Q: The target is dihydroneopterin aldolase from Gemmatimonadota: MSSDGSPRRTDPARRGRAHPPAAQSTPVAGEREITLRGMRFHALVGILEHERTVPQPLEVDLTVRSAAEDGILDYRRLYEQVERVVSAGPIDYLENIAERITRAAMEDSRIRLARVAVRKPHVALPGPLAYAEVVVRREREEGSR

The starting design is a 74-residue minibinder: GLTVLERLEKRLLEVYEKGKKENLTPEEVFKALFDVLAEFYEKYPDILDLDEAHDILYDIYHEYNKYKREKAAQ

Here is the predicted structure of the unmutated complex.
């Protein structure tokens, strides 16, 4: 927006809607948590014909938790995992995207918890809403490898 | 001249007006709106702002739903 102009009809700042809170609990002593919040993509998601041919705006949060003694997690690798899932072609449901991202993240045995939120701002409903959101949480069982 | 996005909006508004004249259902209008968006994406895949394009399309769709609801209440 120019310094003196009217707001645009579709102000980009308005697309950066308020995000849900990070992971649901405070990390325990000796744990580390990384959140990649508000990652934006254009993805083929949904079961409707048009949703499978025209990429739609999509926003993703990924939170992972690991033991501090296991070293520092690489946020670039985490981003690449999210990007790979979102870019893999048409996916039927937001839950499938979220589930695939948590599984990808949990392949690293250092990660004890992965929480994914996927937001779709445009939904075929008769009235406006900020977004539809699906949250999937996956946690490694104690003593599991 | 008009930008790609301005041309898209103009075409989407034409669908809205056609829907009113022909008394189309919101579902029929939605499909027609997306047919236009798909045409523009195919023609201008690198320069069409998909965020703004979807915002415009859904604004028009929601206005059409509002119109039909208000018309049904008459």
């Amino acid at each position: 927006m120019s310094s003196d102009g009217s707001p645009r009809r579709t102000d980009p700042a308005r697309r950066g809607r308020a995000h849900p809170p990070a992971a649901q609990s405070t990390p325990v002593a000796g744990e580390r948590e990384i959140t990649l919040r508000g990652m934006r993509f254009h993805a083929l998601v949904g079961i409707l014909e048009h949703e499978r041919t025209v990429p739609q705006p999509l926003e993703v949060d990924l939170t992972v938790r690991s033991a501090a003694e296991d070293g520092i997690l690489d946020y670039r690798r985490l981003y690449e995992q999210v990007e790979r899932v979102v870019s893999a072609g048409p996916i039927d449901y937001l839950e499938n995207i979220a589930e695939r991202i948590t599984r990808a993240a949990m392949e690293d045995s250092r990660i004890r918890l992965a929480r994914v939120a996927v937001r779709k701002p445009h939904v075929a409903l008769p009235g406006p809403l900020a977004y539809a959101e699906v949250v999937v949480r996956r946690e490694r069982e104690e003593g599991s490898r | 001249g008009l930008t790609v996005l301005e041309r898209l909006e103009k075409r989407l508004l034409e669908v809205y007006e056609k829907g009113k004249k022909e008394n189309l259902t919101p579902e029929e209008v939605f499909k027609a709106l997306f047919d236009v968006l798909a045409e523009f994406y195919e023609k201008y895949p690198d320069i069409l702002d998909l965020d703004e394009a979807h915002d415009i399309l859904y604004d028009i769709y929601h206005e059409y739903n509002k119109y039909k609801r208000e018309k049904a209440a008459q």

How does it sit on the target?

A: It uses its second and third helices. From the second, Phe30 and Phe34 meet target His50, while Leu37 and Tyr41 cover target Val54. From the third, Leu50 and Asp51 meet target His42, and His54, Asp55, Tyr58, His62 and Asn65 follow the target loop from His122 to Pro128. Binder Glu52 and Asp55 also form salt bridges with target Arg15.

All structures and binding effects here are computed, not measured. Each variant is compared with the parent, the best design up to that point.

Q: Does L50F render the binder less effective at binding the target?

A: Yes, it is predicted to be far less effective. Binder Leu50, on the third helix, lies against target His42 and Pro55, whereas phenylalanine keeps only His42. The rigid ring probably fits this spot less well than a branched aliphatic chain.

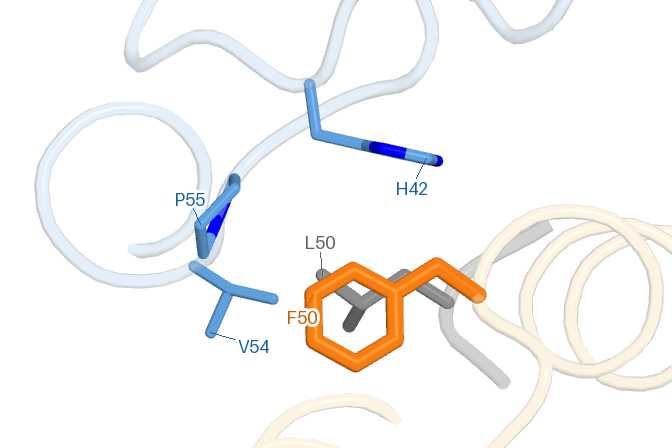
L50F near target His42, Val54 and Pro55, with the old side chain gray, the new one orange and target residues blue. Dashes in these pictures mark polar contacts in a single prediction; some don't hold up in repeat predictions, and the text doesn't count them.

Q: What's the predicted binding verdict on E9Q+I56Q+N65K?

A: Unfavorable: much weaker binding, with no reliable placement on the target. In the parent, Glu9 grazes target Arg9, Ile56 has no consistent contact, and Asn65 rests on target Pro126. Lysine may disturb that last contact, or a polar residue at 56 may unsettle the helices, but the replacements cannot be separated.

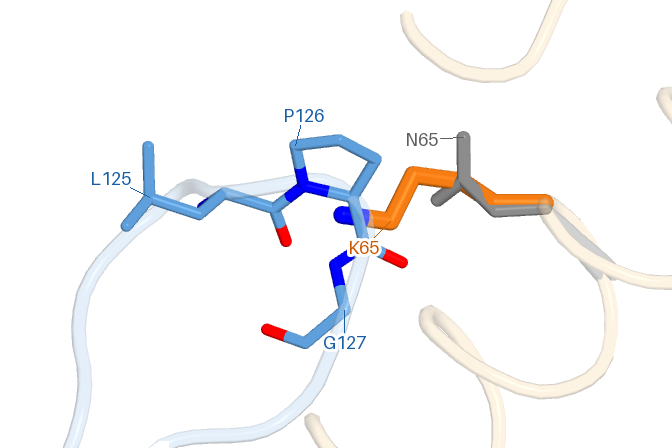
N65K near target Leu125, Pro126 and Gly127, with the variant overlaid on the parent's pose.

Q: Would you expect L37Y+L50I+D59E to loosen the binder's hold?

A: Yes, it is expected to loosen. Binder Tyr37 still meets target Val54, and Ile50 keeps target His42 but trades Pro55 for Pro57. Position 59 has no stable contact either way. Altered packing at 37 or 50 is a plausible cause, though neither is singled out.

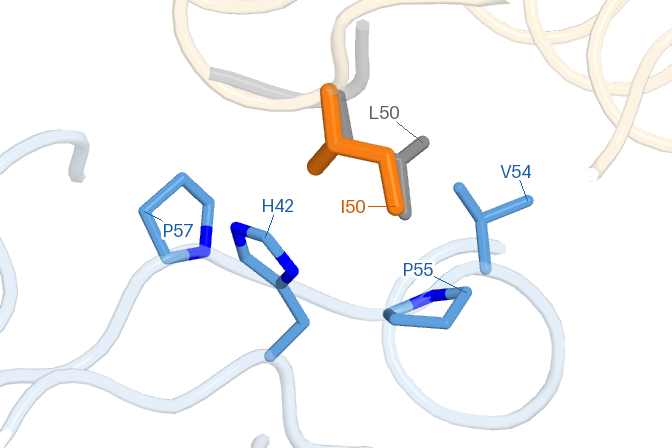
L50I beside target His42, Val54, Pro55 and Pro57.

Q: Does F34T+H54Y+Y58Q make the binder stick better?

A: Yes, predicted binding improves, and this variant becomes the parent. Binder His54 touches target Gln56, Pro57 and His122. Tyrosine keeps these and reaches Val54 and Pro55 too, hydrogen bonding to their backbone. Binder Gln58 stays against target His122 and replaces tyrosine's packing against Val123 with a hydrogen bond to its backbone. Binder Thr34 still meets target His50.

Target Glu49 also gains a salt bridge with binder Lys31, although the like-charged binder Asp35 comes close. The new backbone bonds may explain the gain, but the three replacements share the credit.

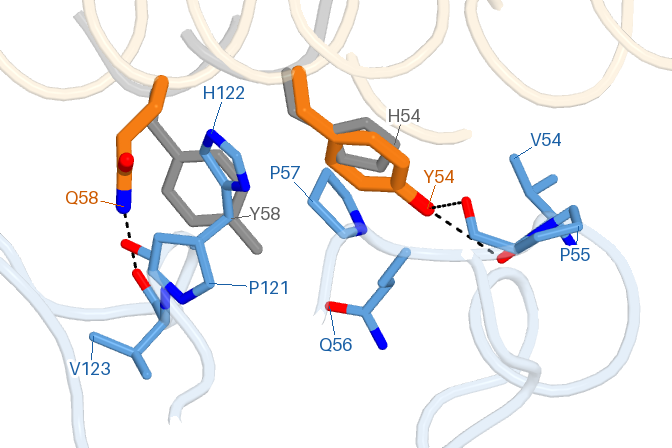
H54Y and Y58Q among target Val54, Pro55, Gln56, Pro57, His122 and Val123.

Q: Is A38D+D55E+H62I predicted to make the binder less effective?

A: Yes, less effective. Binder Asp38 adds a hydrogen bond to target Thr53, and binder Gln58 gains one to target His122. However, Glu55 only leans on His122, where Asp55 hydrogen bonds to it. Ile62 cannot make the histidine's bonds to the backbone of target Leu125 and Gly127, and loses Pro126 as well. These losses seem to outweigh the gains.

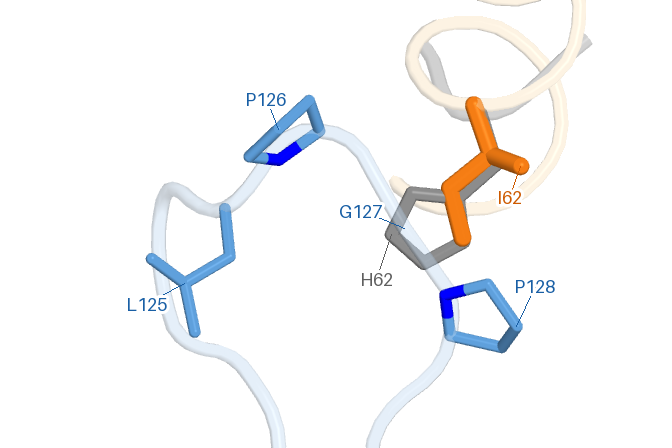
H62I beside target Leu125, Pro126, Gly127 and Pro128.

Q: What's the computed verdict on T34H+Y41I+D59Q?

A: Unfavorable: far weaker binding, and the pose becomes uncertain. The parent's Thr34 meets target His50, its Tyr41 covers target Val54 and Pro55, and its Asp59 has no lasting contact. Isoleucine may lack the ring's reach, or histidine may fit poorly at 34.

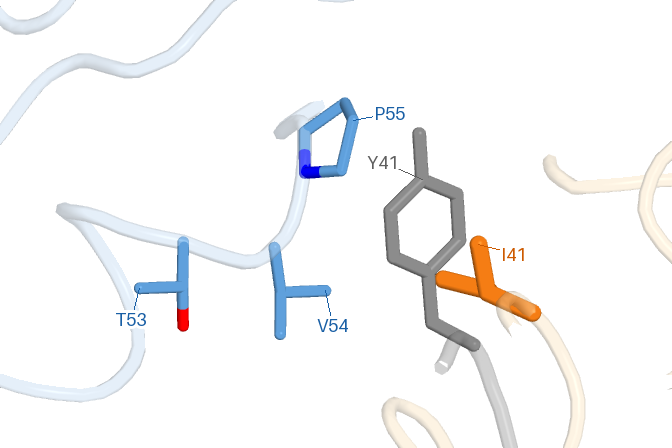
Y41I near target Thr53, Val54 and Pro55.

Q: Would you expect L13G+Y41M+I56V to loosen the hold?

A: Yes, the predicted hold loosens greatly, leaving no dependable pose. Of these binder residues, only Tyr41 consistently touches the target, and methionine removes its flat ring from Val54 and Pro55. Glycine at 13 could also destabilize the first helix, so the cause may lie in the fold.

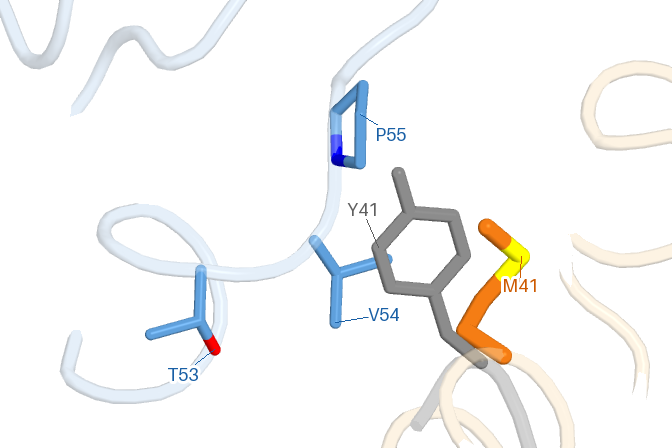
Y41M near target Thr53, Val54 and Pro55.

Q: Does L37K help the binder stick?

A: No, modelled binding is much worse, and the binder has no trustworthy position. Its Leu37, on the second helix, forms a hydrophobic contact with target Val54. Lysine would bring a charge to that nonpolar patch, which is probably costly to shield from water.

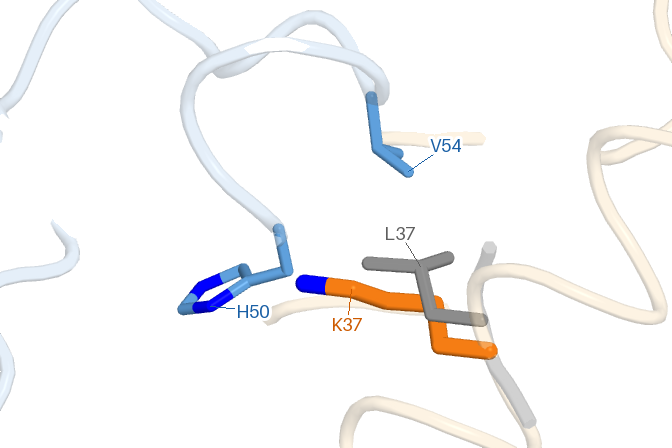
L37K near target His50 and Val54.

Q: Does Y41R+L50S+E52D render the binder less effective?

A: Yes, far less in the prediction, with no convincing docked arrangement. Binder Tyr41 and Leu50 both touch target Pro55, along with Val54 and His42 respectively, while Glu52 has no regular contact in this parent. Making two packing residues polar at once likely strips the cover from this patch.

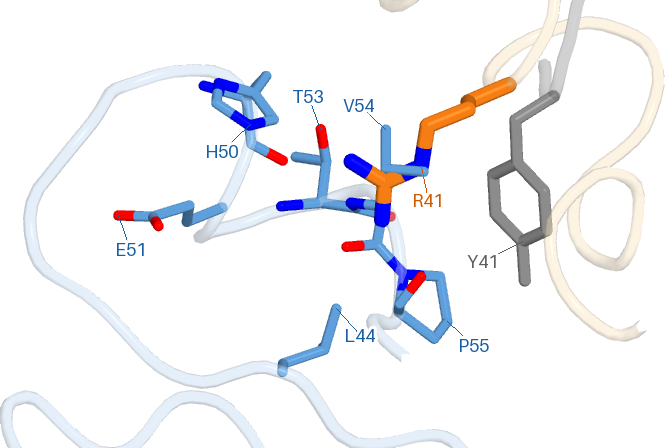
Y41R near target His50, Glu51, Thr53, Val54 and Pro55, with the variant overlaid on the parent's pose.

Q: What's the binding verdict on L57V?

A: Favorable: stronger predicted binding, so it is carried forward in the new parent. Neither leucine nor valine at this third-helix position consistently touches the target, so the contacts don't explain the gain. A smaller side chain might let the binder's helices settle differently, but that is conjecture.

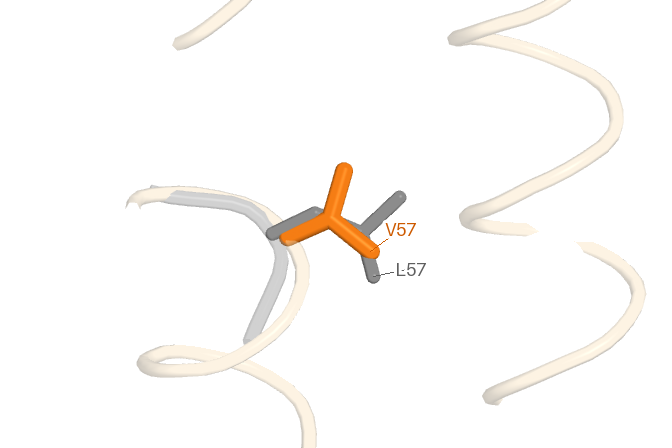
L57V, with no target residue close enough to be drawn.

Q: Would you expect D55S to loosen the hold?

A: Yes, it is expected to loosen. Binder Asp55 hydrogen bonds to target His122, which the shorter serine only brushes. Binder Gln58 picks up a bond to that histidine, apparently without making up for the lost carboxylate.

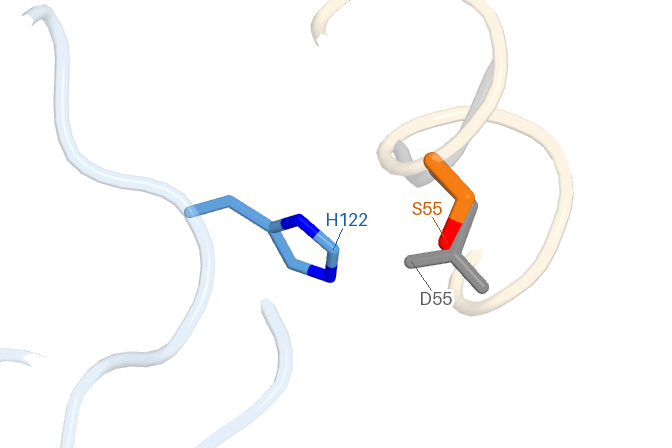
D55S beside target His122.

Q: Does D55K make it stick better?

A: No, predicted binding gets worse. Lysine also loses the hydrogen bond and makes only glancing contact with target His122. Since both a small neutral residue and a long positive one fall short, the common cause is probably the missing aspartate bond.

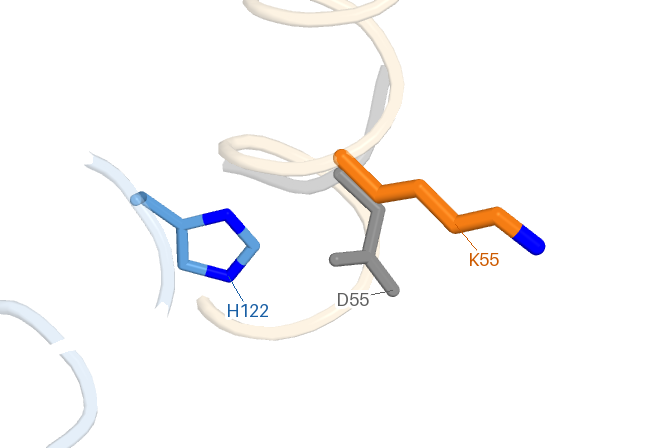
D55K beside target His122.

Q: Is Q58N predicted to leave the binder less effective?

A: Yes, less effective. Binder Asn58 still lies against target His122, but the hydrogen bond to the backbone of target Val123 disappears. The amide is the same on a chain one carbon shorter, suggesting that reach is what matters.

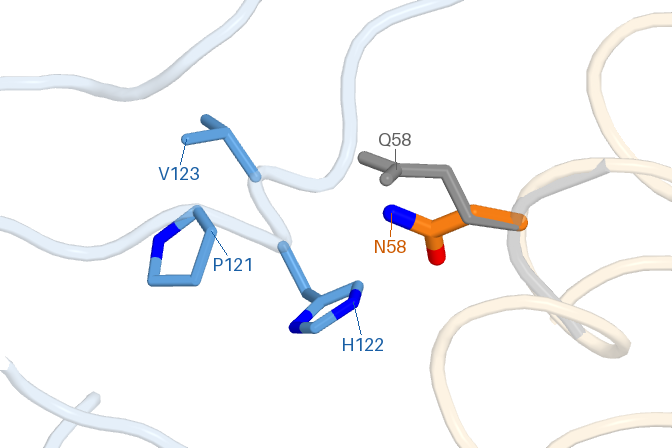
Q58N near target Pro121, His122 and Val123.

Q: What's the verdict on F30L+Y41F+Y61F?

A: Unfavorable: weaker computed binding. Binder Phe30 touches target His50 and Ala124, whereas leucine just skims Ala124. Phe41 retains target Val54 and Pro55. Position 61 shifts from target Leu125 and Pro126 to Ala124, and binder Gln58 moves its backbone bond from target Val123 to Pro121. Thinner packing at 30 and rearrangement along the loop are both possible causes.

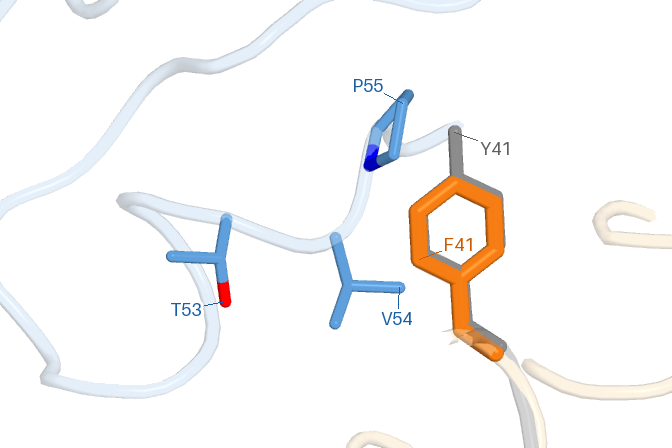
Y41F near target Thr53, Val54 and Pro55.

Q: Would you expect Y54S to loosen the hold?

A: Yes, the modelled hold loosens. In this parent, Tyr54 touches target His50, the stretch from Val54 to Pro57, and His122, and hydrogen bonds to the Val54 backbone. Serine keeps only Pro57 and His122. Binder Phe30 gains target Leu48 and binder Asp55 gains a backbone bond with His122, but these seemingly cannot replace a ring bridging two parts of the site.

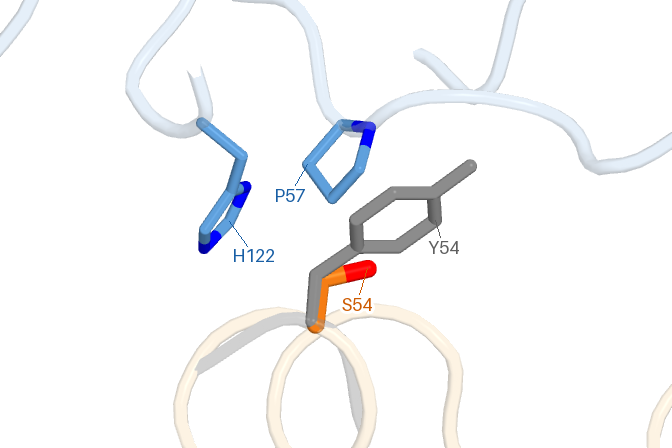
Y54S near target Pro57 and His122, with the parent overlaid on the variant's pose.

Q: Does L50M make the binder stick better?

A: No, it is predicted to bind worse. Methionine only grazes target His42, Val54, Pro55 and Pro57, in place of leucine's firm contact with His42 and Pro55. Together with the phenylalanine result, this suggests that binder position 50 needs a particular shape as well as hydrophobicity.

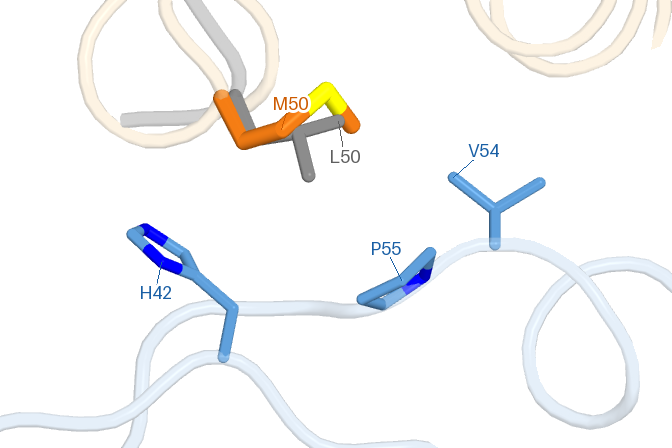
L50M near target His42, Val54 and Pro55.

Q: Does L37H render the binder less effective?

A: Yes, far less effective by prediction. Binder His37 still meets target Val54, but binder Tyr54 loses its contact with target His50. A polar ring probably suits this nonpolar spot poorly and may disturb neighboring packing. The outcome with lysine is consistent with that.

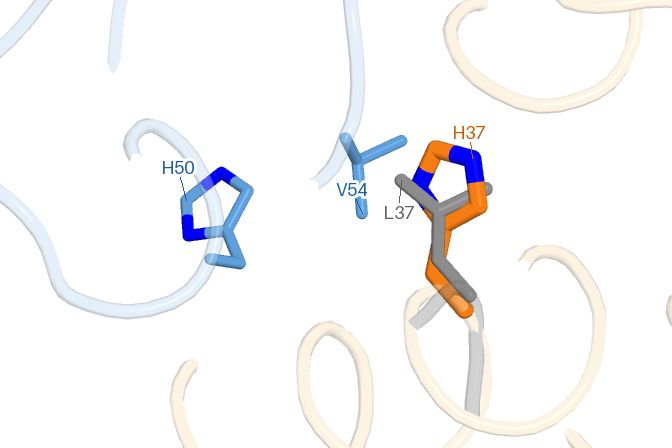
L37H near target His50 and Val54.

Q: What's the verdict on Y41F alone?

A: Indifferent: no real change in predicted binding, and the parent stays. Phenylalanine covers target Val54 and Pro55 just as tyrosine does, so the hydroxyl appears dispensable. The loss with F30L+Y41F+Y61F therefore more likely comes from the other replacements.

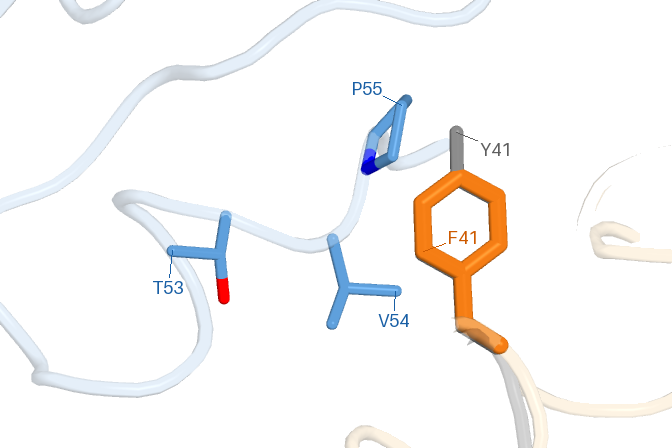
Y41F beside target Thr53, Val54 and Pro55.

Q: Which design is best overall?

A: The one carrying F34T+H54Y+L57V+Y58Q, which is predicted to bind far better than the start, with a confidently modelled interface.

Its sequence is: GLTVLERLEKRLLEVYEKGKKENLTPEEVFKALTDVLAEFYEKYPDILDLDEAYDIVQDIYHEYNKYKREKAAQ

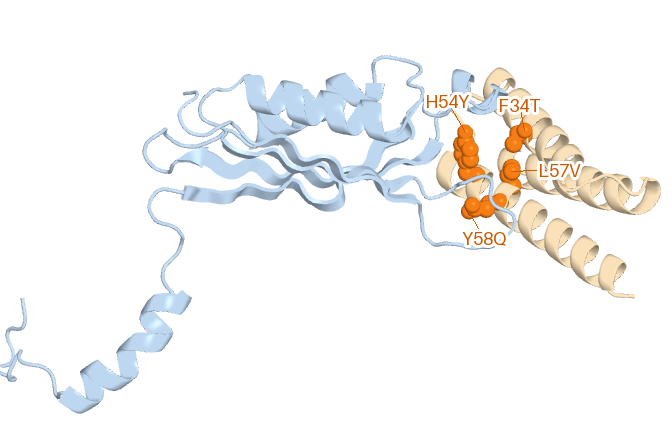
The final complex, with the target pale blue, the binder pale orange and side chains that differ from the start as orange spheres.

Q: What does this target want from a binder?

A: The predictions favor close nonpolar packing around target His42, Val54 and Pro55: leucine at binder positions 37 and 50, and an aromatic ring at 41, where tyrosine and phenylalanine serve equally. They also favor tyrosine at 54, spanning that patch and target His122 while bonding to the Val54 backbone.

Along the target's His122 loop, they favor polar groups of suitable length: binder Asp55 for His122 and Gln58 for the Val123 backbone. Binder His62, bonded to the backbone of target Leu125 and Gly127, looks worth keeping, as do binder Phe30, Tyr61 and Asn65, though these change only in combinations. Valine is preferred to leucine at binder position 57, for reasons the contacts do not reveal.

The predictions argue against lysine or histidine at binder position 37, phenylalanine or methionine at 50, shorter side chains at 54 or 58, and giving up the aspartate at 55.